Designing a minibinder against ribonuclease VapC

A tryptophan stands out on a helix of the bacterial ribonuclease VapC, one turn from an arginine, in a site rich in leucine and alanine. The starting minibinder meets this site mainly through a helix and two strands. All structures and outcomes here are computed, and none has been checked by experiment.

Target sequence: MLLDTHIWLWALLDPARLSRAVRALLASPTETLRLSPISVWEAVMLAERGRIALEPDPRSWLDRALAAAPVAEAPLTFEVAMASRSIALDHKDPADRFIAASALVFGLTLVTADARLLDCPDIEVLANR

Starting binder: MTAWERYYKLAELLLKIAGKKITFFNIDEYDGKLAAAVKDKDGNTLYAYFDDNDEIVVVKKKA

Co-folded model of the target and the binder:
Amino acid sequence: MLLDTHIWLWALLDPARLSRAVRALLASPTETLRLSPISVWEAVMLAERGRIALEPDPRSWLDRALAAAPVAEAPLTFEVAMASRSIALDHKDPADRFIAASALVFGLTLVTADARLLDCPDIEVLANR
Amino acid sequence: MTAWERYYKLAELLLKIAGKKITFFNIDEYDGKLAAAVKDKDGNTLYAYFDDNDEIVVVKKKA
């Protein structure tokens, strides 16, 4: 399973926004959860813009988040970068393209609430609902 | 229990206790232990963490 950025952030900062199915999946001992480095980059950017609070600072928050809620890295490889340019998404958000490309390249199901990602034909998706 | 299961036990408990009064939810630390934290509308902070006996402790810090 690959978590999109908002699913990951809600899991830690606003878990009431997650469906019961997604919360059960995150808590499952048999599920391997992965995160793109792009999601970390997005979280830091959102905090810099005052959209979320990563207290006391983004580095310390990330260390606690990974300790409390471990995820394996879905690394940004050359293959992922190449796939991000060709993936069948209509919008130009680079972060969404990299995350969807990571799901494609690593054969992961993407957990998301974004309708545009849910409609991507190249990947398997699981809706937050 | 996985780390995710432990965190969600803390989070669900705090969400039940604080209800609709929450203005802030985060991963935090209390007494050197990993904690879930909520801030309510009155400015009080609730922390939940597992003690050394794997039992959940809830602490309220008033504003």

1. Problem: Is the Y7E mutant predicted to strengthen or weaken binding? Solution: It is predicted to weaken it, so the starting design remains the running best. On the binder's helix, Tyr7 rests against target Leu12 and hydrogen-bonds to its backbone. Glutamate cannot be placed reliably, but probably offers neither interaction.

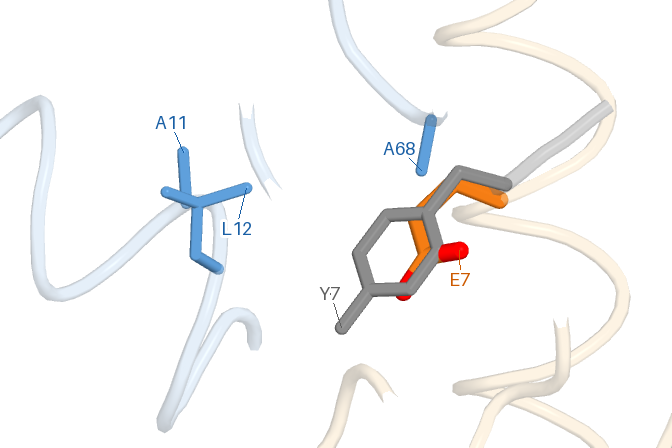
Y7E is shown near target Ala11, Leu12 and Ala68, with the old side chain gray, the new one orange and target residues blue. Only one of the repeated predictions is pictured each time, with dashes for its possible hydrogen bonds; the description keeps to bonds found in a majority of the models.

2. Problem: Should I expect Y8F to leave binding intact, or alter it? Solution: Expect a large improvement; this mutant becomes the running best. Without its hydroxyl, the helix residue loses a hydrogen bond to the backbone of target Ala11, but still touches Ala11, Arg23 and Leu26 and adds Pro15 and Leu18. This largely nonpolar patch seems to prefer a plain ring. Binder Asn26 also gains a hydrogen bond to the backbone of target Ala53.

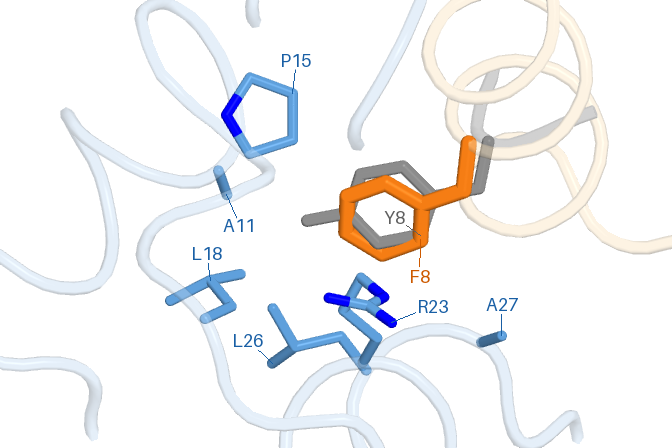
Y8F is shown among target Ala11, Pro15, Leu18, Arg23 and Leu26.

3. Problem: Does W4M strengthen binding? Solution: No, predicted binding stays about the same, and Trp4 is retained. From the binder's helix, it contacts target Leu3, Ala11, Leu26, Leu33 and Ala69 and hydrogen-bonds to the Pro70 backbone. Methionine touches target Leu26, Ala27 and Ala69, with a backbone hydrogen bond to Ala68, apparently an adequate substitute.

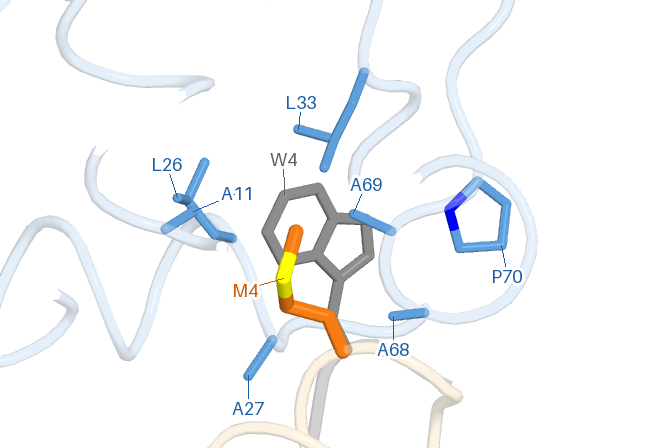
W4M is shown with target Leu26, Leu33, Ala69 and Pro70.

4. Problem: How does F25L rate as a change to binding? Solution: It is predicted to be beneficial and joins the running best. On the binder's first strand, both side chains lie against target Leu13 and Pro15. Elsewhere, binder Leu34 reaches target Ala67 while other contacts disappear, leaving no clear explanation.

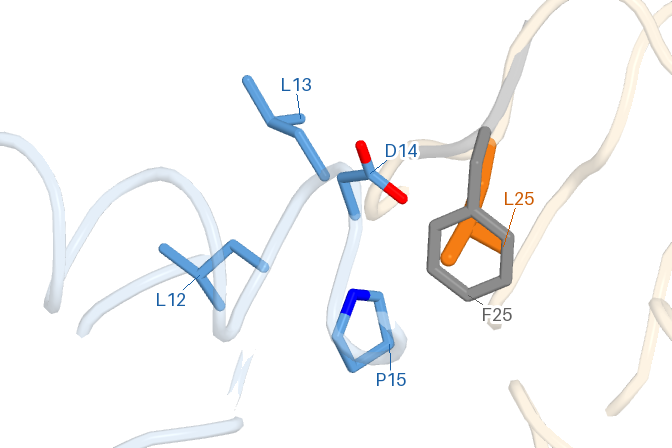
F25L is shown beside target Leu13 and Pro15.

5. Problem: In which direction, if any, does F8W move binding? Solution: Downward: predicted binding deteriorates, so binder Phe8 stays. Tryptophan hydrogen-bonds to the backbone of target Ala11, as tyrosine does, while binder Trp4 loses its hydrogen bonds to target Ala68 and Pro70. The larger ring may disturb its neighbor.

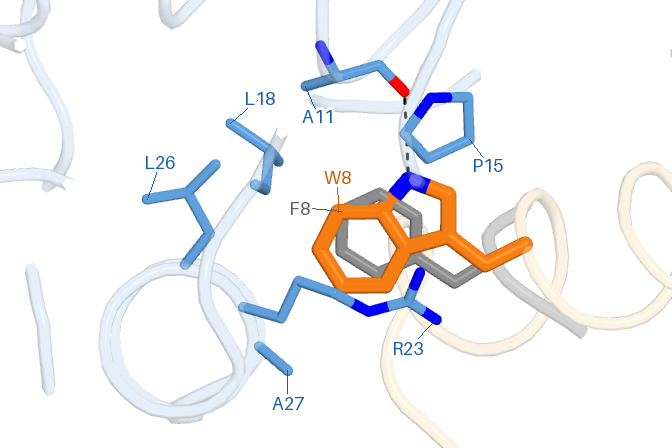
F8W is shown among target Ala11, Pro15, Arg23 and Leu26.

6. Problem: Is the I22R mutant predicted to strengthen or weaken binding? Solution: Neither; predicted binding is about the same, and the running best stands. Neither side chain makes lasting contact with the target from this binder loop, which probably explains the indifference.

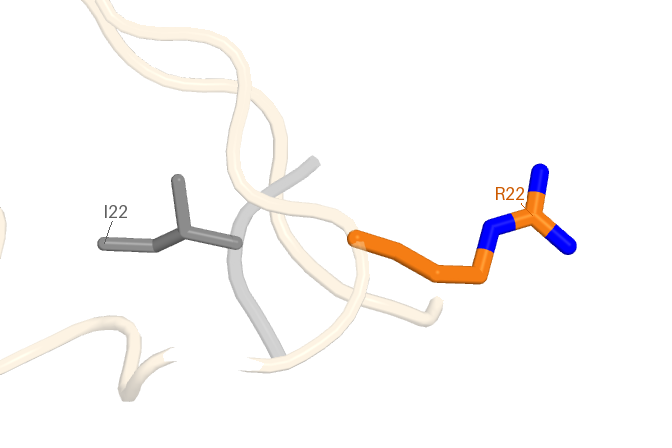
I22R is shown with the old binder overlaid on the new pose and no target residue close enough to draw.

7. Problem: Should I expect A3P to preserve binding, or alter it? Solution: Expect it to stay roughly intact; the change is not kept. Both residues touch target Pro70, and proline is often tolerated at the start of a helix, as it seems to be here.

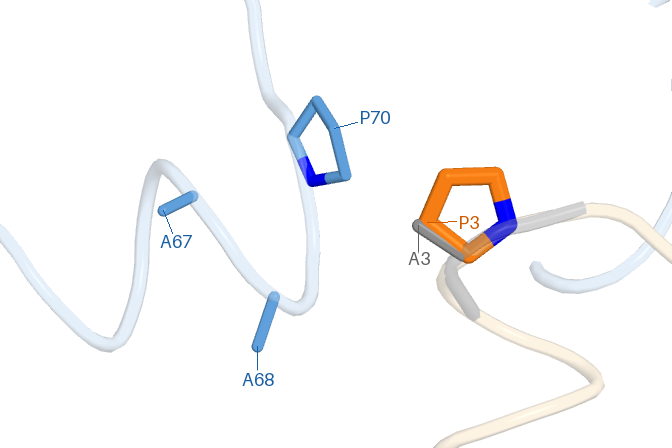
A3P is shown near target Ala67, Ala68 and Pro70.

8. Problem: Does K39N strengthen binding? Solution: No, predicted binding gets weaker, so Lys39 stays. From the binder's second strand, it forms a salt bridge with target Glu55. The shorter, neutral asparagine makes no steady contact, and the missing charge pair probably accounts for the loss.

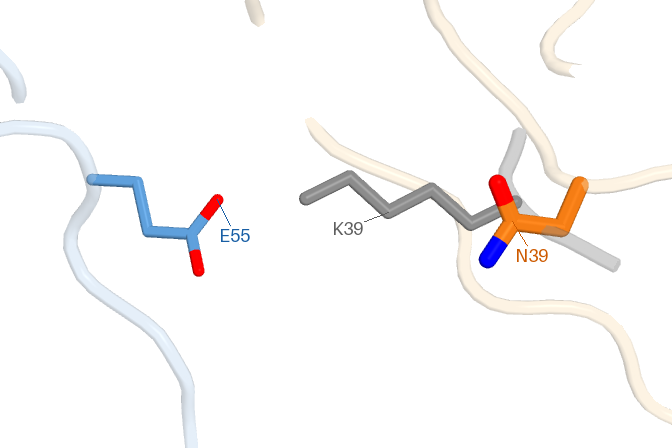
K39N is shown with target Glu55.

9. Problem: How should L25V be rated for binding? Solution: Most likely neutral, by prediction, so binder Leu25 remains. Valine gives up target Pro15 but still touches Leu13 and adds a backbone hydrogen bond to it, perhaps an even trade.

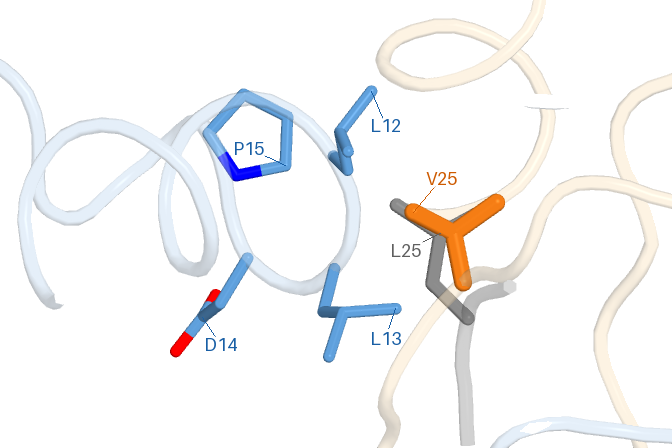
L25V is shown beside target Leu13, Asp14 and Pro15.

10. Problem: Which way, if at all, does binding shift with I27V? Solution: Upward: predicted binding improves, making this the running best. On the binder's first strand, valine keeps target Trp61 and Arg64 and exchanges Ala68 for Leu12 and Ala65. Both side chains suit strands, but the smaller may sit more comfortably against the target's helices.

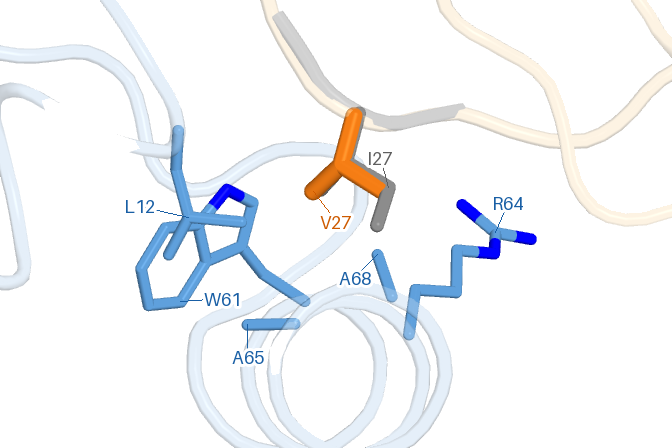
I27V is shown among target Leu12, Trp61, Arg64, Ala65 and Ala68.

11. Problem: Does I17V strengthen binding? Solution: No, modelled binding stays about the same, and the change is dropped. Neither residue steadily engages the target from this spot on the binder's helix, so trimming a carbon probably matters little.

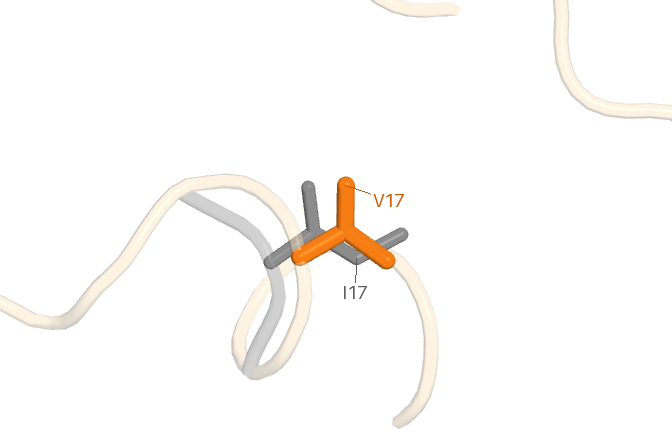
I17V is shown with no target residue close enough to draw.

12. Problem: Should I expect L34P to leave binding intact, or alter it? Solution: Expect it to improve; the running best takes on the proline. This second-strand position keeps target Ala67 and Ala68 and lets go of Arg64. Meanwhile, binder Glu5 reaches target Ala27, and binder Trp4 rearranges its contacts. Proline may stiffen a useful backbone shape, though the contacts do not settle the reason.

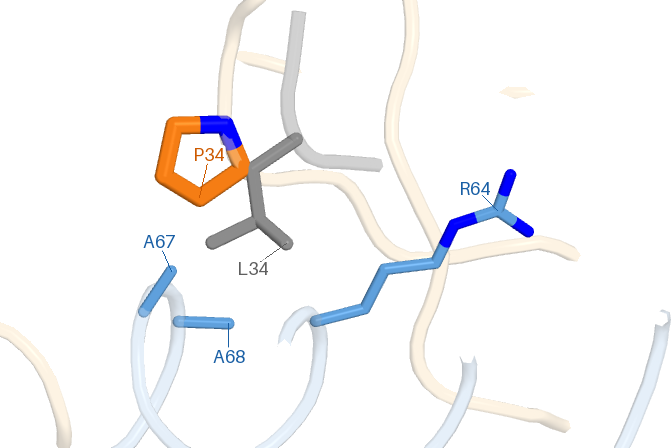
L34P is shown with target Arg64, Ala67 and Ala68.

13. Problem: Does D28P strengthen binding? Solution: No, predicted binding gets far weaker, so Asp28 stays on the binder's first strand. Its salt bridge with target Arg64 gives way to a glancing contact, and binder Asn26 loses its hydrogen bonds to target Ala53 and Trp61. Besides removing the charge, proline may distort the strand.

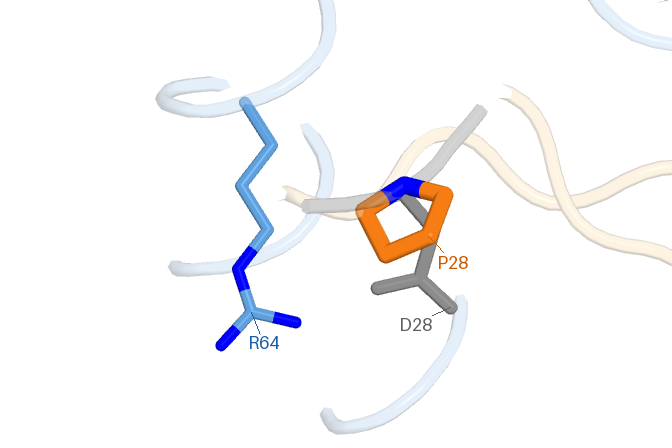
D28P is shown with target Arg64.

14. Problem: How does D28W rate as a change to binding? Solution: It is predicted to be very harmful and is dropped. Tryptophan leans on target Arg64 but cannot form the salt bridge, and binder Asn26 loses hold of target Leu13 and Ala53. Bulk appears to be a poor substitute for charge here.

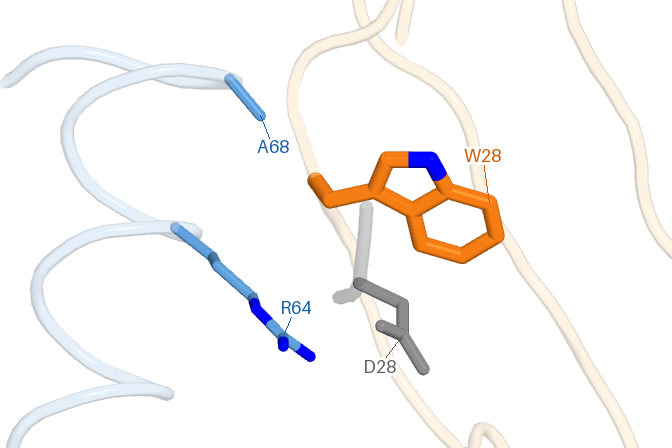
D28W is shown with target Arg64 and Ala68.

15. Problem: In which direction, if any, does D28E move binding? Solution: Downward: computed binding deteriorates, and the running best stands. Glutamate keeps the salt bridge with target Arg64 but comes close to the negative charge of target Glu55, which loses its bridge with binder Lys39. The extra length probably introduces repulsion.

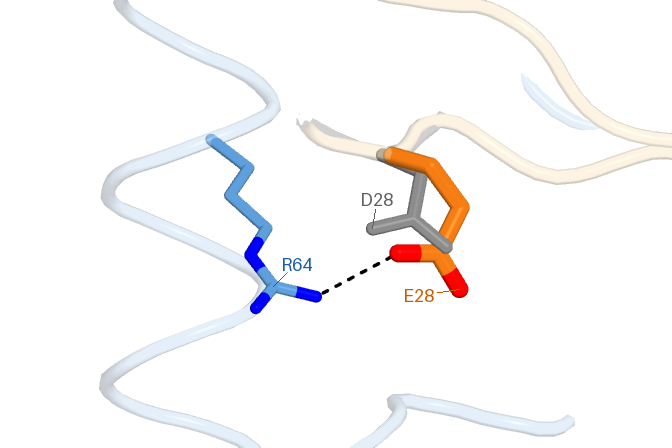
D28E is shown with target Arg64.

16. Problem: Is the T2F mutant predicted to strengthen or weaken binding? Solution: It is predicted to weaken it, so Thr2 stays in the binder's opening loop. Both residues touch target Pro29, but only threonine hydrogen-bonds to the backbone of target Ala27, a likely reason for the difference.

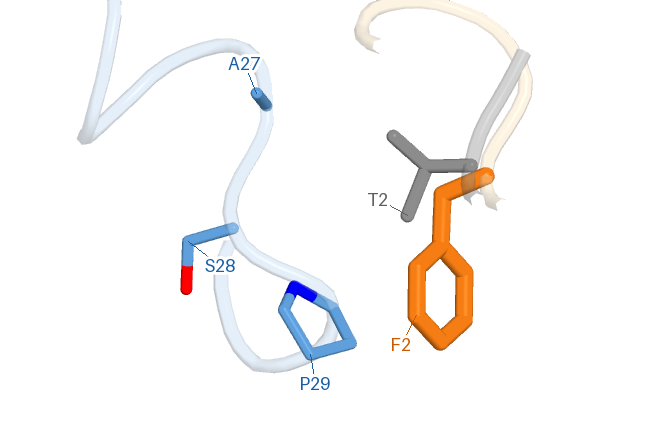
T2F is shown beside target Ala27, Ser28 and Pro29.

The best design overall carries Y8F, F25L, I27V and L34P. Its interface is modelled with confidence, and it is predicted to bind far better than the start.

Final binder: MTAWERYFKLAELLLKIAGKKITFLNVDEYDGKPAAAVKDKDGNTLYAYFDDNDEIVVVKKKA

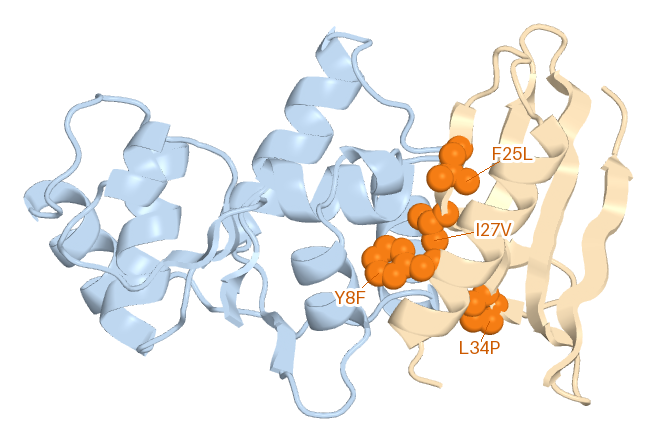
The final complex is shown with the target pale blue, the binder pale orange and the changed side chains as orange spheres.

What does VapC want from a binder? Along the binder's helix, the predictions favor a large hydrophobic residue at position 4 (tryptophan or methionine), Tyr7 against target Leu12, and Phe8 in the patch around target Ala11 and Leu26. On the strands, they favor compact nonpolar residues: leucine or valine at 25, valine at 27 and proline at 34.

They also favor well-placed polar partners: binder Asp28 for target Arg64, binder Lys39 for target Glu55, and binder Thr2 for the backbone of target Ala27. Binder Asn26 hydrogen-bonds to target Ala53 and Trp61, though no mutant tests it directly.

The predictions argue against phenylalanine at binder position 2, glutamate at 7, tyrosine or tryptophan at 8, and removing either salt bridge. At 28, even lengthening the acid by one carbon is expected to weaken binding.